# Shaping a minibinder against a Mycoplasma release factor methyltransferase

A phenylalanine on the target's first helix is the landmark of this site, with side chains from several parts of the binder gathered around its ring. The target is the peptide chain release factor N(5)-glutamine methyltransferase from Mycoplasma, possibly just one domain of it, and the binder is a helical protein of 90 residues. All the structures and binding outcomes here come from computation, and none has been measured.

Target sequence: MKYKNEFYTRNKNELIKESKDELARIENGEPLHKVLGYIEMTNLKINVEKDVLIPRYETEELVFLAKKYINKKSDVLDLCTGSGYIALALKKMTNANITASDISNEAIEQTKINAKINNLDIEVVKSDLFENIKKKFDVIVSNPPYIPEDNKLSDSVINHEPHLALFGGKDGNDIYKLIMKDVFKFLNKDGIIIFEISEDNVDYFRKNNFKIIKDINNKNRIALLSRK

Starting binder: MKEKKPFTKTDKRSVKQVIRLMIYDLDQVEDPKESKELKKEQMEFLNWVKDEFVLSKKNLSILDEQLDILEDDSLTNEEQAELRDKALRR

Predicted starting complex, target first:
Amino acid sequence: MKYKNEFYTRNKNELIKESKDELARIENGEPLHKVLGYIEMTNLKINVEKDVLIPRYETEELVFLAKKYINKKSDVLDLCTGSGYIALALKKMTNANITASDISNEAIEQTKINAKINNLDIEVVKSDLFENIKKKFDVIVSNPPYIPEDNKLSDSVINHEPHLALFGGKDGNDIYKLIMKDVFKFLNKDGIIIFEISEDNVDYFRKNNFKIIKDINNKNRIALLSRK
Amino acid sequence: MKEKKPFTKTDKRSVKQVIRLMIYDLDQVEDPKESKELKKEQMEFLNWVKDEFVLSKKNLSILDEQLDILEDDSLTNEEQAELRDKALRR
């Protein structure tokens, strides 16, 4: 039963029993998890009622990889945290010193709500990338906006999720480039930066000497670079 | 009919993504009684997938390998997690 639910996210019969209004919203194209108000990922309940990106299941792959480089003494930054999912998942899995940051007030508020819901203690900082970040980290993890502005997205995504959290400029790499300008100033010696990436932007990371790692579905998903 | 419903990309995991979560969940369990119950739940899911869907030879091999490792009582929890993760990444 548990793993069937993880496979399908949620039994639609539970929605039918609870509200006809919820079914109508789904039939009109609203994303299931916006209608529910939350998504369950890696045994966390992630509220998404604020104007934040709904975390994608592919991002679980980023969390599972990053976990391998983190122990309870590590200092870790989740940069562009959105809902706080990456930060909270890594806190639960490693009990490390986790900081989550985002430029968006909605994301900061949502992350604090999700930390409380899951009873996890993380530092939450409003910051335009590194502007208000005052310490160095052993691991920086980030899933920044990377969708090229001219890509077609479903009406469900375009109409119901924040464009700031989706689009990464003309070629989709603008936010990655901004992060890379300063990231090594915020990494400890031998620290690493780990990005979620897509098939659309992998060439930028190859040209910049990142290690490219495929997800469990054999898609280019993760780019990793060590500070030497 | 099932596929015309509002299942977006964010509405479901692939079978491999569920197996990855299964490996993580089992690795977190220290109590042998809870471990045994969780293995039973995982085997039930894998067998359900085999019964519900027409699978390629590759995908069937992946599920059967996971079941074989789960059923091997001679393996430690750490050995199971390593073997399952390696098999899944092939």
């Amino acid at each position: 039963m548990k793993y069937k639910n993880e496979f399908y996210t949620r039994n639609k019969n539970e929605l039918i029993k609870e509200s006809k209004d919820e079914l109508a919203r789904i039939e009109n194209g609203e994303p299931l998890h916006k209608v529910l108000g939350y998504i369950e990922m890696t045994n966390l309940k992630i509220n998404v009622e604020k104007d934040v990106l709904i975390p994608r299941y592919e991002t679980e792959e980023l969390v599972f990889l990053a976990k391998k480089y983190i122990n309870k003494k590590s200092d870790v930054l989740d940069l562009c945290t959105g809902s706080g999912y990456i930060a909270l998942a890594l806190k639960k899995m490693t009990n490390a010193n986790i900081t989550a940051s985002d430029i968006s007030n909605e994301a900061i508020e949502q992350t604090k709500i999700n930390a409380k819901i899951n009873n996890l203690d993380i530092e939450v900082v409003k910051s335009d990338l590194f502007e208000n970040i005052k310490k160095k980290f052993d691991v920086i993890v980030s899933n920044p906006p990377y969708i090229p502005e001219d890509n077609k997205l479903s009406d469900s995504v375009i109409n119901h999720e924040p464009h700031l959290a989706l689009f990464g400029g003309k070629d989709g790499n603008d936010i990655y480039k901004l992060i890379m300008k300063d990231v090594f100033k915020f990494l400890n010696k031998d620290g690493i930066i780990i990005f979620e990436i897509s098939e659309d932007n992998v060439d930028y990371f190859r040209k910049n000497n990142f290690k490219i790692i495929k997800d469990i579905n054999n898609k280019n998903r993760i780019a990793l670079l060590s500070r030497k | 009919m099932k596929e015309k419903k509002p299942f977006t990309k964010t509405d479901k995991r692939s079978v491999k993504q569920v197996i990855r979560l299964m490996i993580y969940d089992l690795d977190q369990v220290e109590d042998p009684k809870e471990s045994k119950e969780l293995k039973k739940e995982q085997m039930e899911f894998l067998n359900w997938v085999k019964d519900e869907f027409v699978l390629s030879k590759k995908n069937l091999s992946i599920l059967d390998e996971q079941l074989d490792i789960l059923e091997d009582d001679s393996l430690t929890n750490e050995e199971q997690a390593e073997l399952r993760d390696k098999a899944l990444r092939r």

That phenylalanine is target F7, met by binder V15, V18, F45, W48 and F53. A helical turn away, target Y3 touches binder helices 1 and 2. Binder helix 1 also reaches target F64 and M93 and the loop carrying target I216 and N217. Each variant is made from the baseline, the best design so far, and compared with it.

## 1. E71R

E71R yields a binder that, compared to the baseline, is predicted to grip the target far more firmly. Neither glutamate nor arginine at this helix 3 position makes a steady target contact. Elsewhere, binder K16 gains a hydrogen bond to the backbone of target I216. The charge reversal may act indirectly, but the contacts do not explain so large a gain. E71R is carried forward.

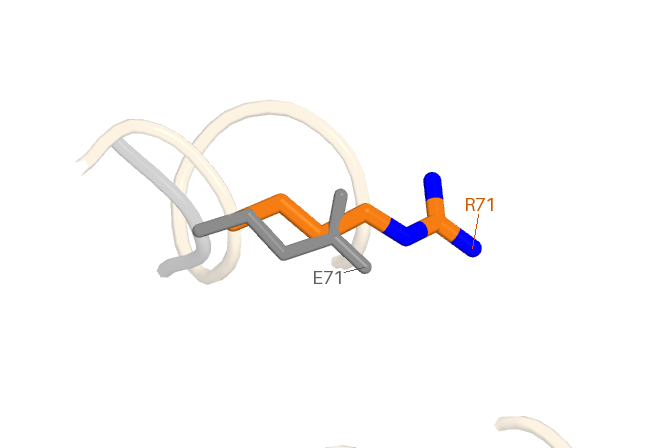
E71R, with the old side chain gray and the new one orange; target residues, blue in these close-ups, are too distant to appear here. Each close-up shows one of several predicted models, with close polar atoms joined by dashes; only those that persist from model to model count as bonds in the text.

## 2. Q17S + D27E

The Q17S + D27E mutations severely compromise predicted affinity. In the baseline, binder Q17 on helix 1 only grazes target Y57, E58, I216 and N217, and D27 has no lasting contact. Serine shortens one side chain and glutamate lengthens the other. The variant cannot be placed reliably on the target, so there are no new contacts to interpret, and both mutations are dropped.

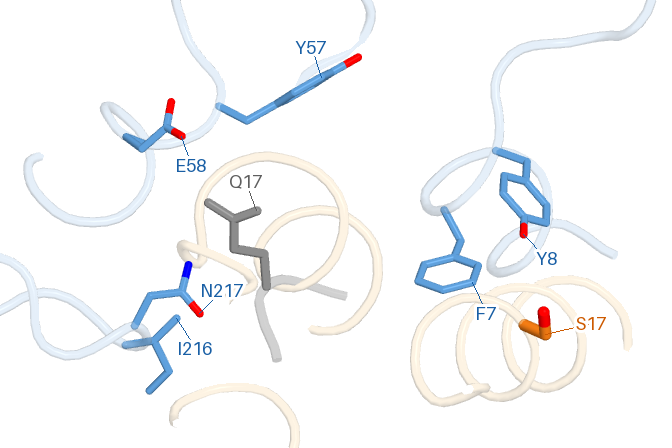
Q17S laid onto the earlier pose, near target Y57, E58, I216 and N217.

## 3. E41N

The E41N substitution sharply reduces predicted affinity. Binder E41, on helix 2, lies against target Y3, whereas the asparagine variant finds no dependable binding position. Asparagine is shorter, uncharged and less comfortable in a helix, so lost reach, lost charge or a weakened helix could each be responsible. E41 stays.

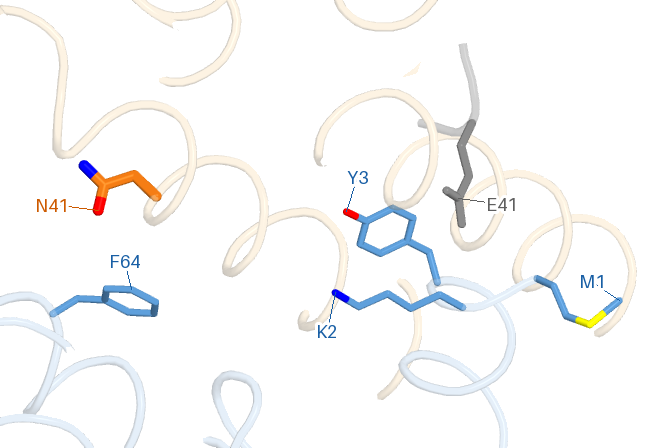
E41N laid onto the earlier pose, near target M1, K2, Y3 and F64.

## 4. K16R + R89L

K16R + R89L yields a binder expected to hold the target far less firmly than the baseline does. Binder K16 and helix 4's R89 both rest against target I216, with K16 also hydrogen bonding to its backbone. R89 sits near the like charge of target K68, so leucine might seem a relief, but the modelled placement becomes unreliable. Either mutation could be responsible, and neither is kept.

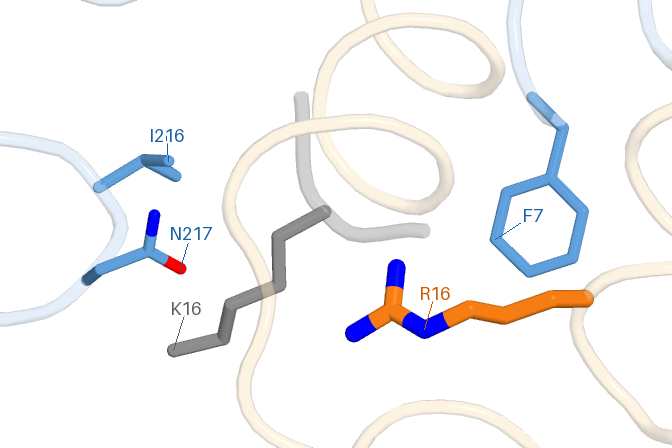
K16R laid onto the earlier pose, near target F7, I216 and N217.

## 5. F7Y + L88F

The F7Y + L88F mutations badly compromise computed affinity. The binder's own F7, in a loop near its N terminus, touches target F7 in the baseline, while binder L88 meets target I216. The mutations add a hydroxyl to one hydrophobic contact and bulk to the other. No trustworthy complex emerges to show which matters, and the baseline stands.

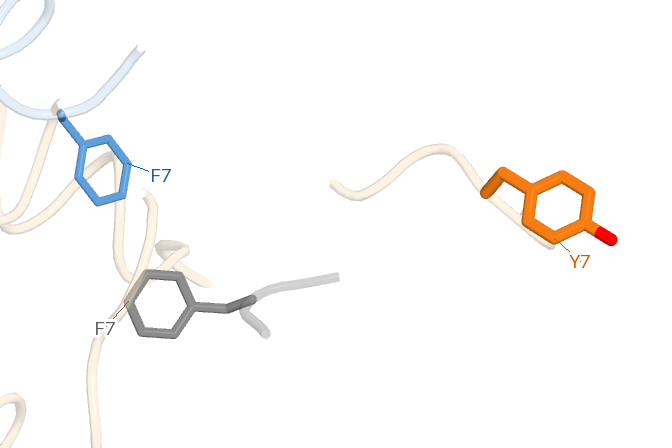
Binder F7Y laid onto the earlier pose, beside target F7.

## 6. K5Y + F7Y

The K5Y + F7Y substitutions reduce predicted affinity. Binder K5 previously brushed target Y8, and binder F7 lay against target F7. The new tyrosines settle elsewhere, Y5 against target L15 and L23, and Y7 against target L15 and L32. Meanwhile binder K12 loses its hold on target N5, E6 and F7. The loop seems to trade its original seat for a leucine patch that does not repay the move. Both mutations are discarded.

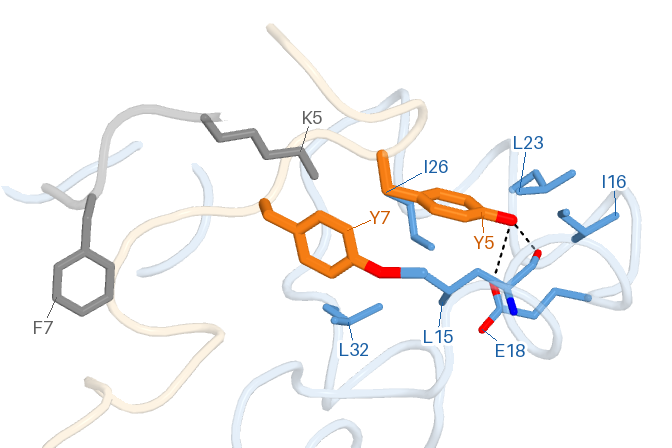
F7Y + K5Y with the old binder laid onto the new pose, near target L15, L23 and L32.

## 7. S14Y + V18Y

S14Y + V18Y yields a binder whose modelled grip is weaker than the baseline's. On helix 1, binder S14 gives up its hydrogen bond to target N217, and Y14 lies against target N11 and Y57. Binder Y18 keeps valine's contacts with target Y3 and E6, hydrogen bonds to E6 and reaches R10, but loses target F7, as does the binder's own F7. The added bulk may disturb the fit around that ring. The pair is not retained.

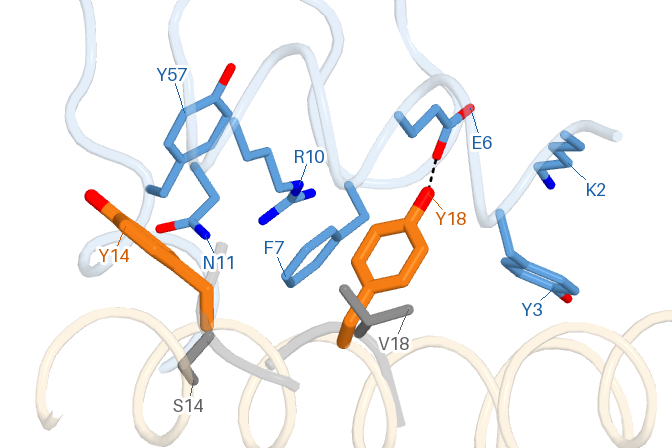
V18Y + S14Y among target Y3, E6, F7, R10, N11 and Y57.

## 8. Q17S

The Q17S mutation, now alone, compromises predicted affinity. Glutamine's light contacts with target Y57, E58, I216 and N217 give way to a glancing one with target E60, and binder K12 again lets go of target N5, E6 and F7. The longer side chain may help seat helix 1. The loss is milder than in variant 2, suggesting that D27E contributed there. Q17 stays.

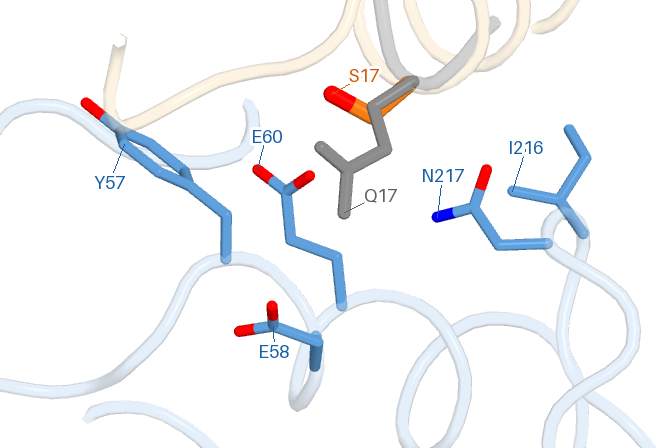
Q17S near target Y57, E58, E60, I216 and N217.

## 9. S14A + Q42V

The S14A + Q42V substitutions enhance predicted affinity, and the binder shifts on the target. Binder position 14 exchanges its hydrogen bond to target N217 for a nonpolar fit against target F7, R10 and N11. On helix 2, V42 still touches target Y3, without glutamine's hydrogen bond. Binder T10 gains target N11, E14 and L15, while binder F7 and K12 lose contacts.

Alanine favors helices and may fit where tyrosine was too large, although neither mutation is tested alone. Both join E71R in the baseline.

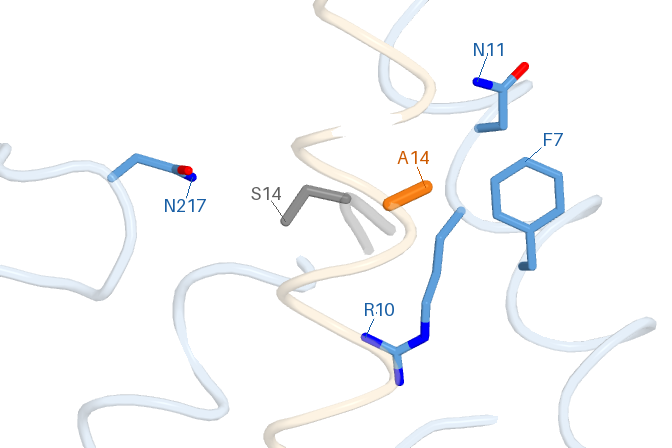
S14A with target F7, R10, N11 and N217.

## 10. L21F + M22W

L21F + M22W yields a binder predicted to grip less firmly than the baseline. Binder L21 touches target E6, while F21 spreads across target K2, Y3, E6, T42 and N43. W22 meets target Y3 just as methionine did. Further back along helix 1, however, binder T10 loses contacts with target N11, E14 and L15. Perhaps the larger rings lever that end away. Neither is kept.

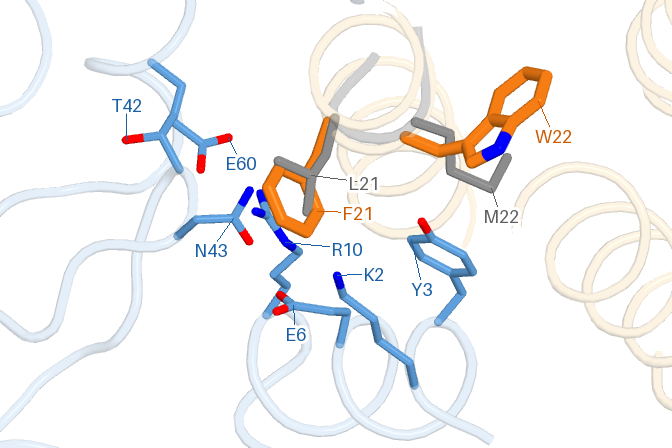
L21F + M22W near target K2, Y3, E6, T42 and N43.

## 11. T10Y + E41W

The T10Y + E41W mutations heavily compromise expected affinity. Binder T10 hydrogen bonds to target N11 and nestles against target E14, L15 and E18, while binder E41 now only skims target Y3. With large rings at both positions, the binder has no credible placement. Crowding is plausible, though variant 3 shows that position 41 is sensitive even to a smaller residue. The baseline is unchanged.

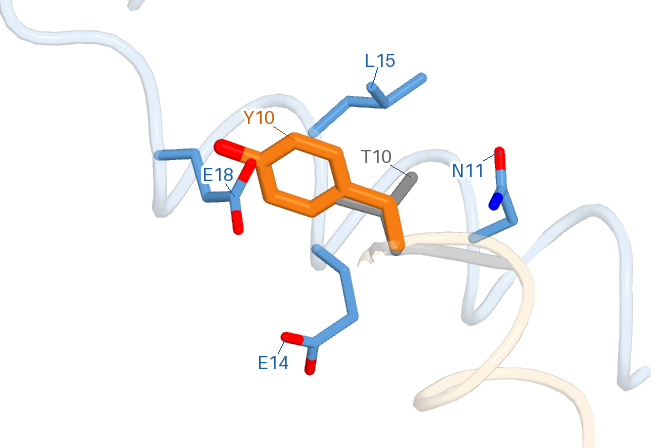
T10Y laid onto the earlier pose, near target N11, E14, L15 and E18.

## 12. K12R + N59D

The K12R + N59D substitutions enhance computed affinity. Neither binder position, 12 on helix 1 or 59 on helix 3, touches the target consistently before or after. Binder R13, however, gains a salt bridge to target E58 and contact with target N217, while T10 releases target E14, L15 and E18. A small reseating of helix 1 could underlie the gain, but the contacts do not show which mutation causes it. Both are carried forward.

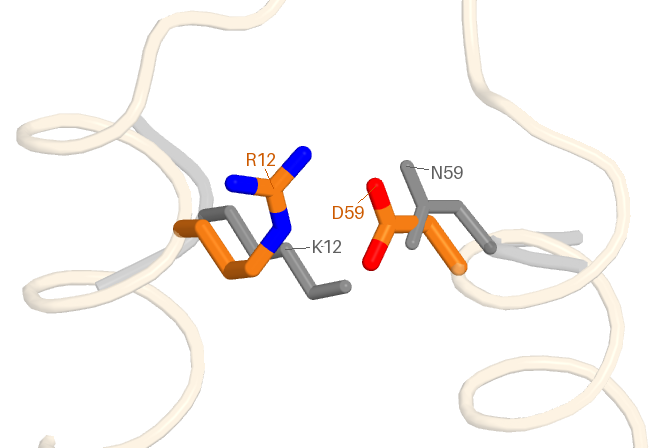
K12R + N59D, with no target residue near enough to draw.

## 13. Y24T

Y24T yields a binder with a weaker predicted grip than the baseline's. Threonine at this helix 1 position still touches target F64 and M93, but it probably covers those hydrophobic side chains less well than a tyrosine ring. Binder R13 also loses its salt bridge to target E58, and T10's renewed contacts with target E14 and L15 apparently do not compensate. Y24 stays.

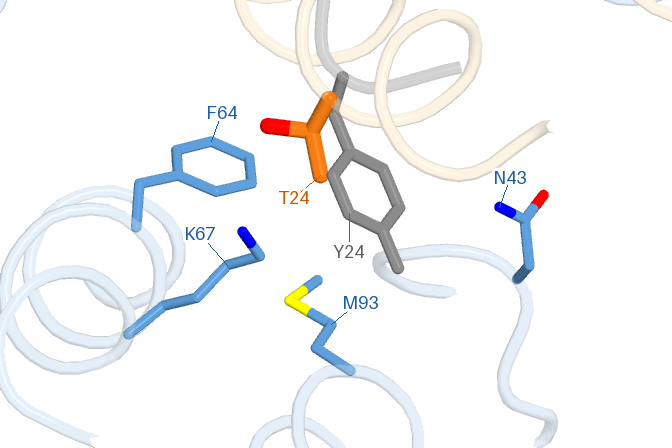
Y24T beside target N43, F64, K67 and M93.

## 14. L21R + L88F

The L21R + L88F mutations greatly compromise modelled affinity. Where binder L21 simply rested against target E6, arginine forms a salt bridge with it and a hydrogen bond to target N43. It also brings positive charge close to target K2 and R10, which may outweigh those gains. Binder F88 touches target I216 as leucine did, but neighboring R89 loses that contact. Either mutation could be costly, and both are dropped.

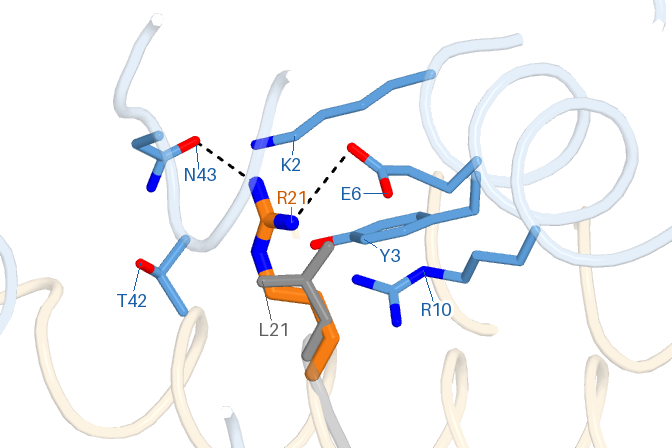
L21R among target K2, E6, R10 and N43.

## 15. L88Y + R89Y

The L88Y + R89Y substitutions sharply reduce predicted affinity. Binder Y88 keeps leucine's contact with target I216. Binder R89, by now salt-bridged to target E61 and leaning on I216, becomes a tyrosine that merely grazes E61. The lost charge pair is a likely cause, although every variant with a ring at position 88 also fares badly. The baseline stands.

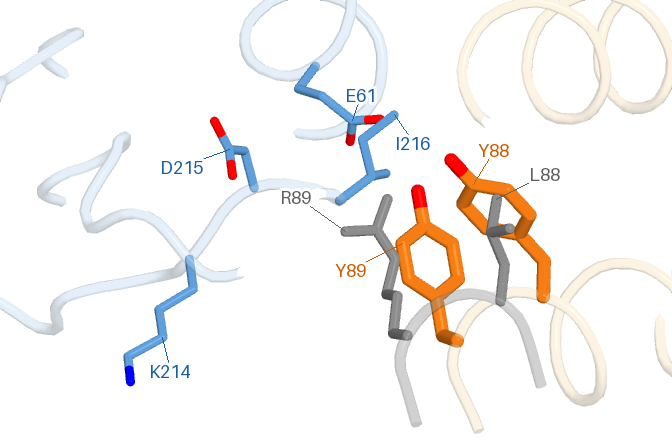
R89Y + L88Y near target E61, K214, D215 and I216.

## 16. R13H + F53Y

R13H + F53Y yields a binder predicted to grip about as firmly as the baseline. Binder H13 replaces arginine's salt bridge to target E58 with hydrogen bonds to target E58 and N217, staying close to both. In a binder loop, Y53 keeps phenylalanine's contact with target F7. Both seem adequate replacements, though opposing effects could cancel. Neither is adopted.

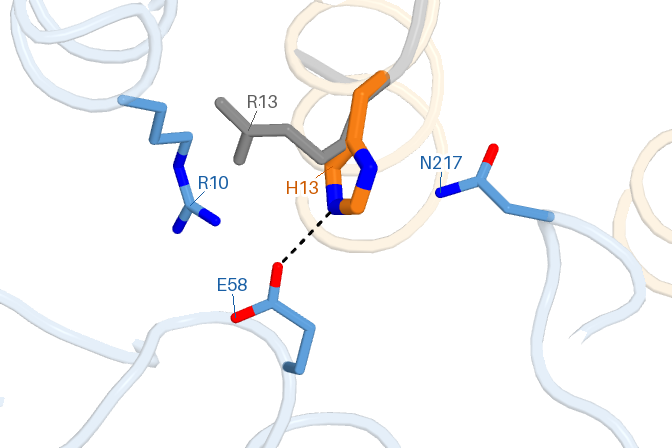
R13H with target R10, E58 and N217.

## What this target asks of a binder

The best design is variant 12, carrying K12R + S14A + Q42V + N59D + E71R. Its predicted binding is far better than the starting design's, and its interface is modelled with confidence.

Final binder: MKEKKPFTKTDRRAVKQVIRLMIYDLDQVEDPKESKELKKEVMEFLNWVKDEFVLSKKDLSILDEQLDILRDDSLTNEEQAELRDKALRR

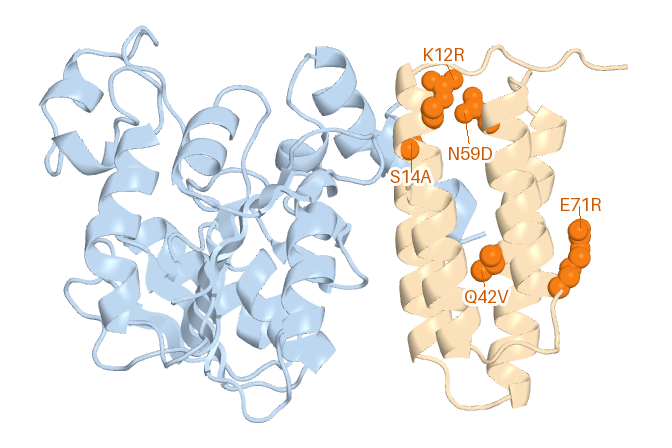
The final complex, with the target pale blue, the binder pale orange and side chains that differ from the start shown as orange spheres.

The predictions favor a hydrophobic cradle for target F7 and Y3. Binder A14, V15, W48 and F53 meet F7, binder M22, L38 and V42 meet Y3, and V18 and F45 touch both. Compact side chains appear to suit binder positions 14, 18 and 21, whereas position 24 prefers tyrosine to threonine against target F64 and M93. Binder K16, L88 and R89 cover target I216.

Around this core, the favored design matches polar partners. Binder R13 pairs with target E58, where a hydrogen-bonding histidine may also serve, R89 with target E61, and D25 with target K2, Y3 and N43. Binder Q17 hydrogen bonds to target R10. Shortening either Q17 or E41 lowers predicted affinity, and arginine at position 71 raises it without any steady contact.

The predictions discourage extra aromatic bulk along helix 1, in the N-terminal loop or at position 88, as well as positive charge at position 21 and loss of R89. Those warnings come from paired mutations, so they are less certain for any single residue.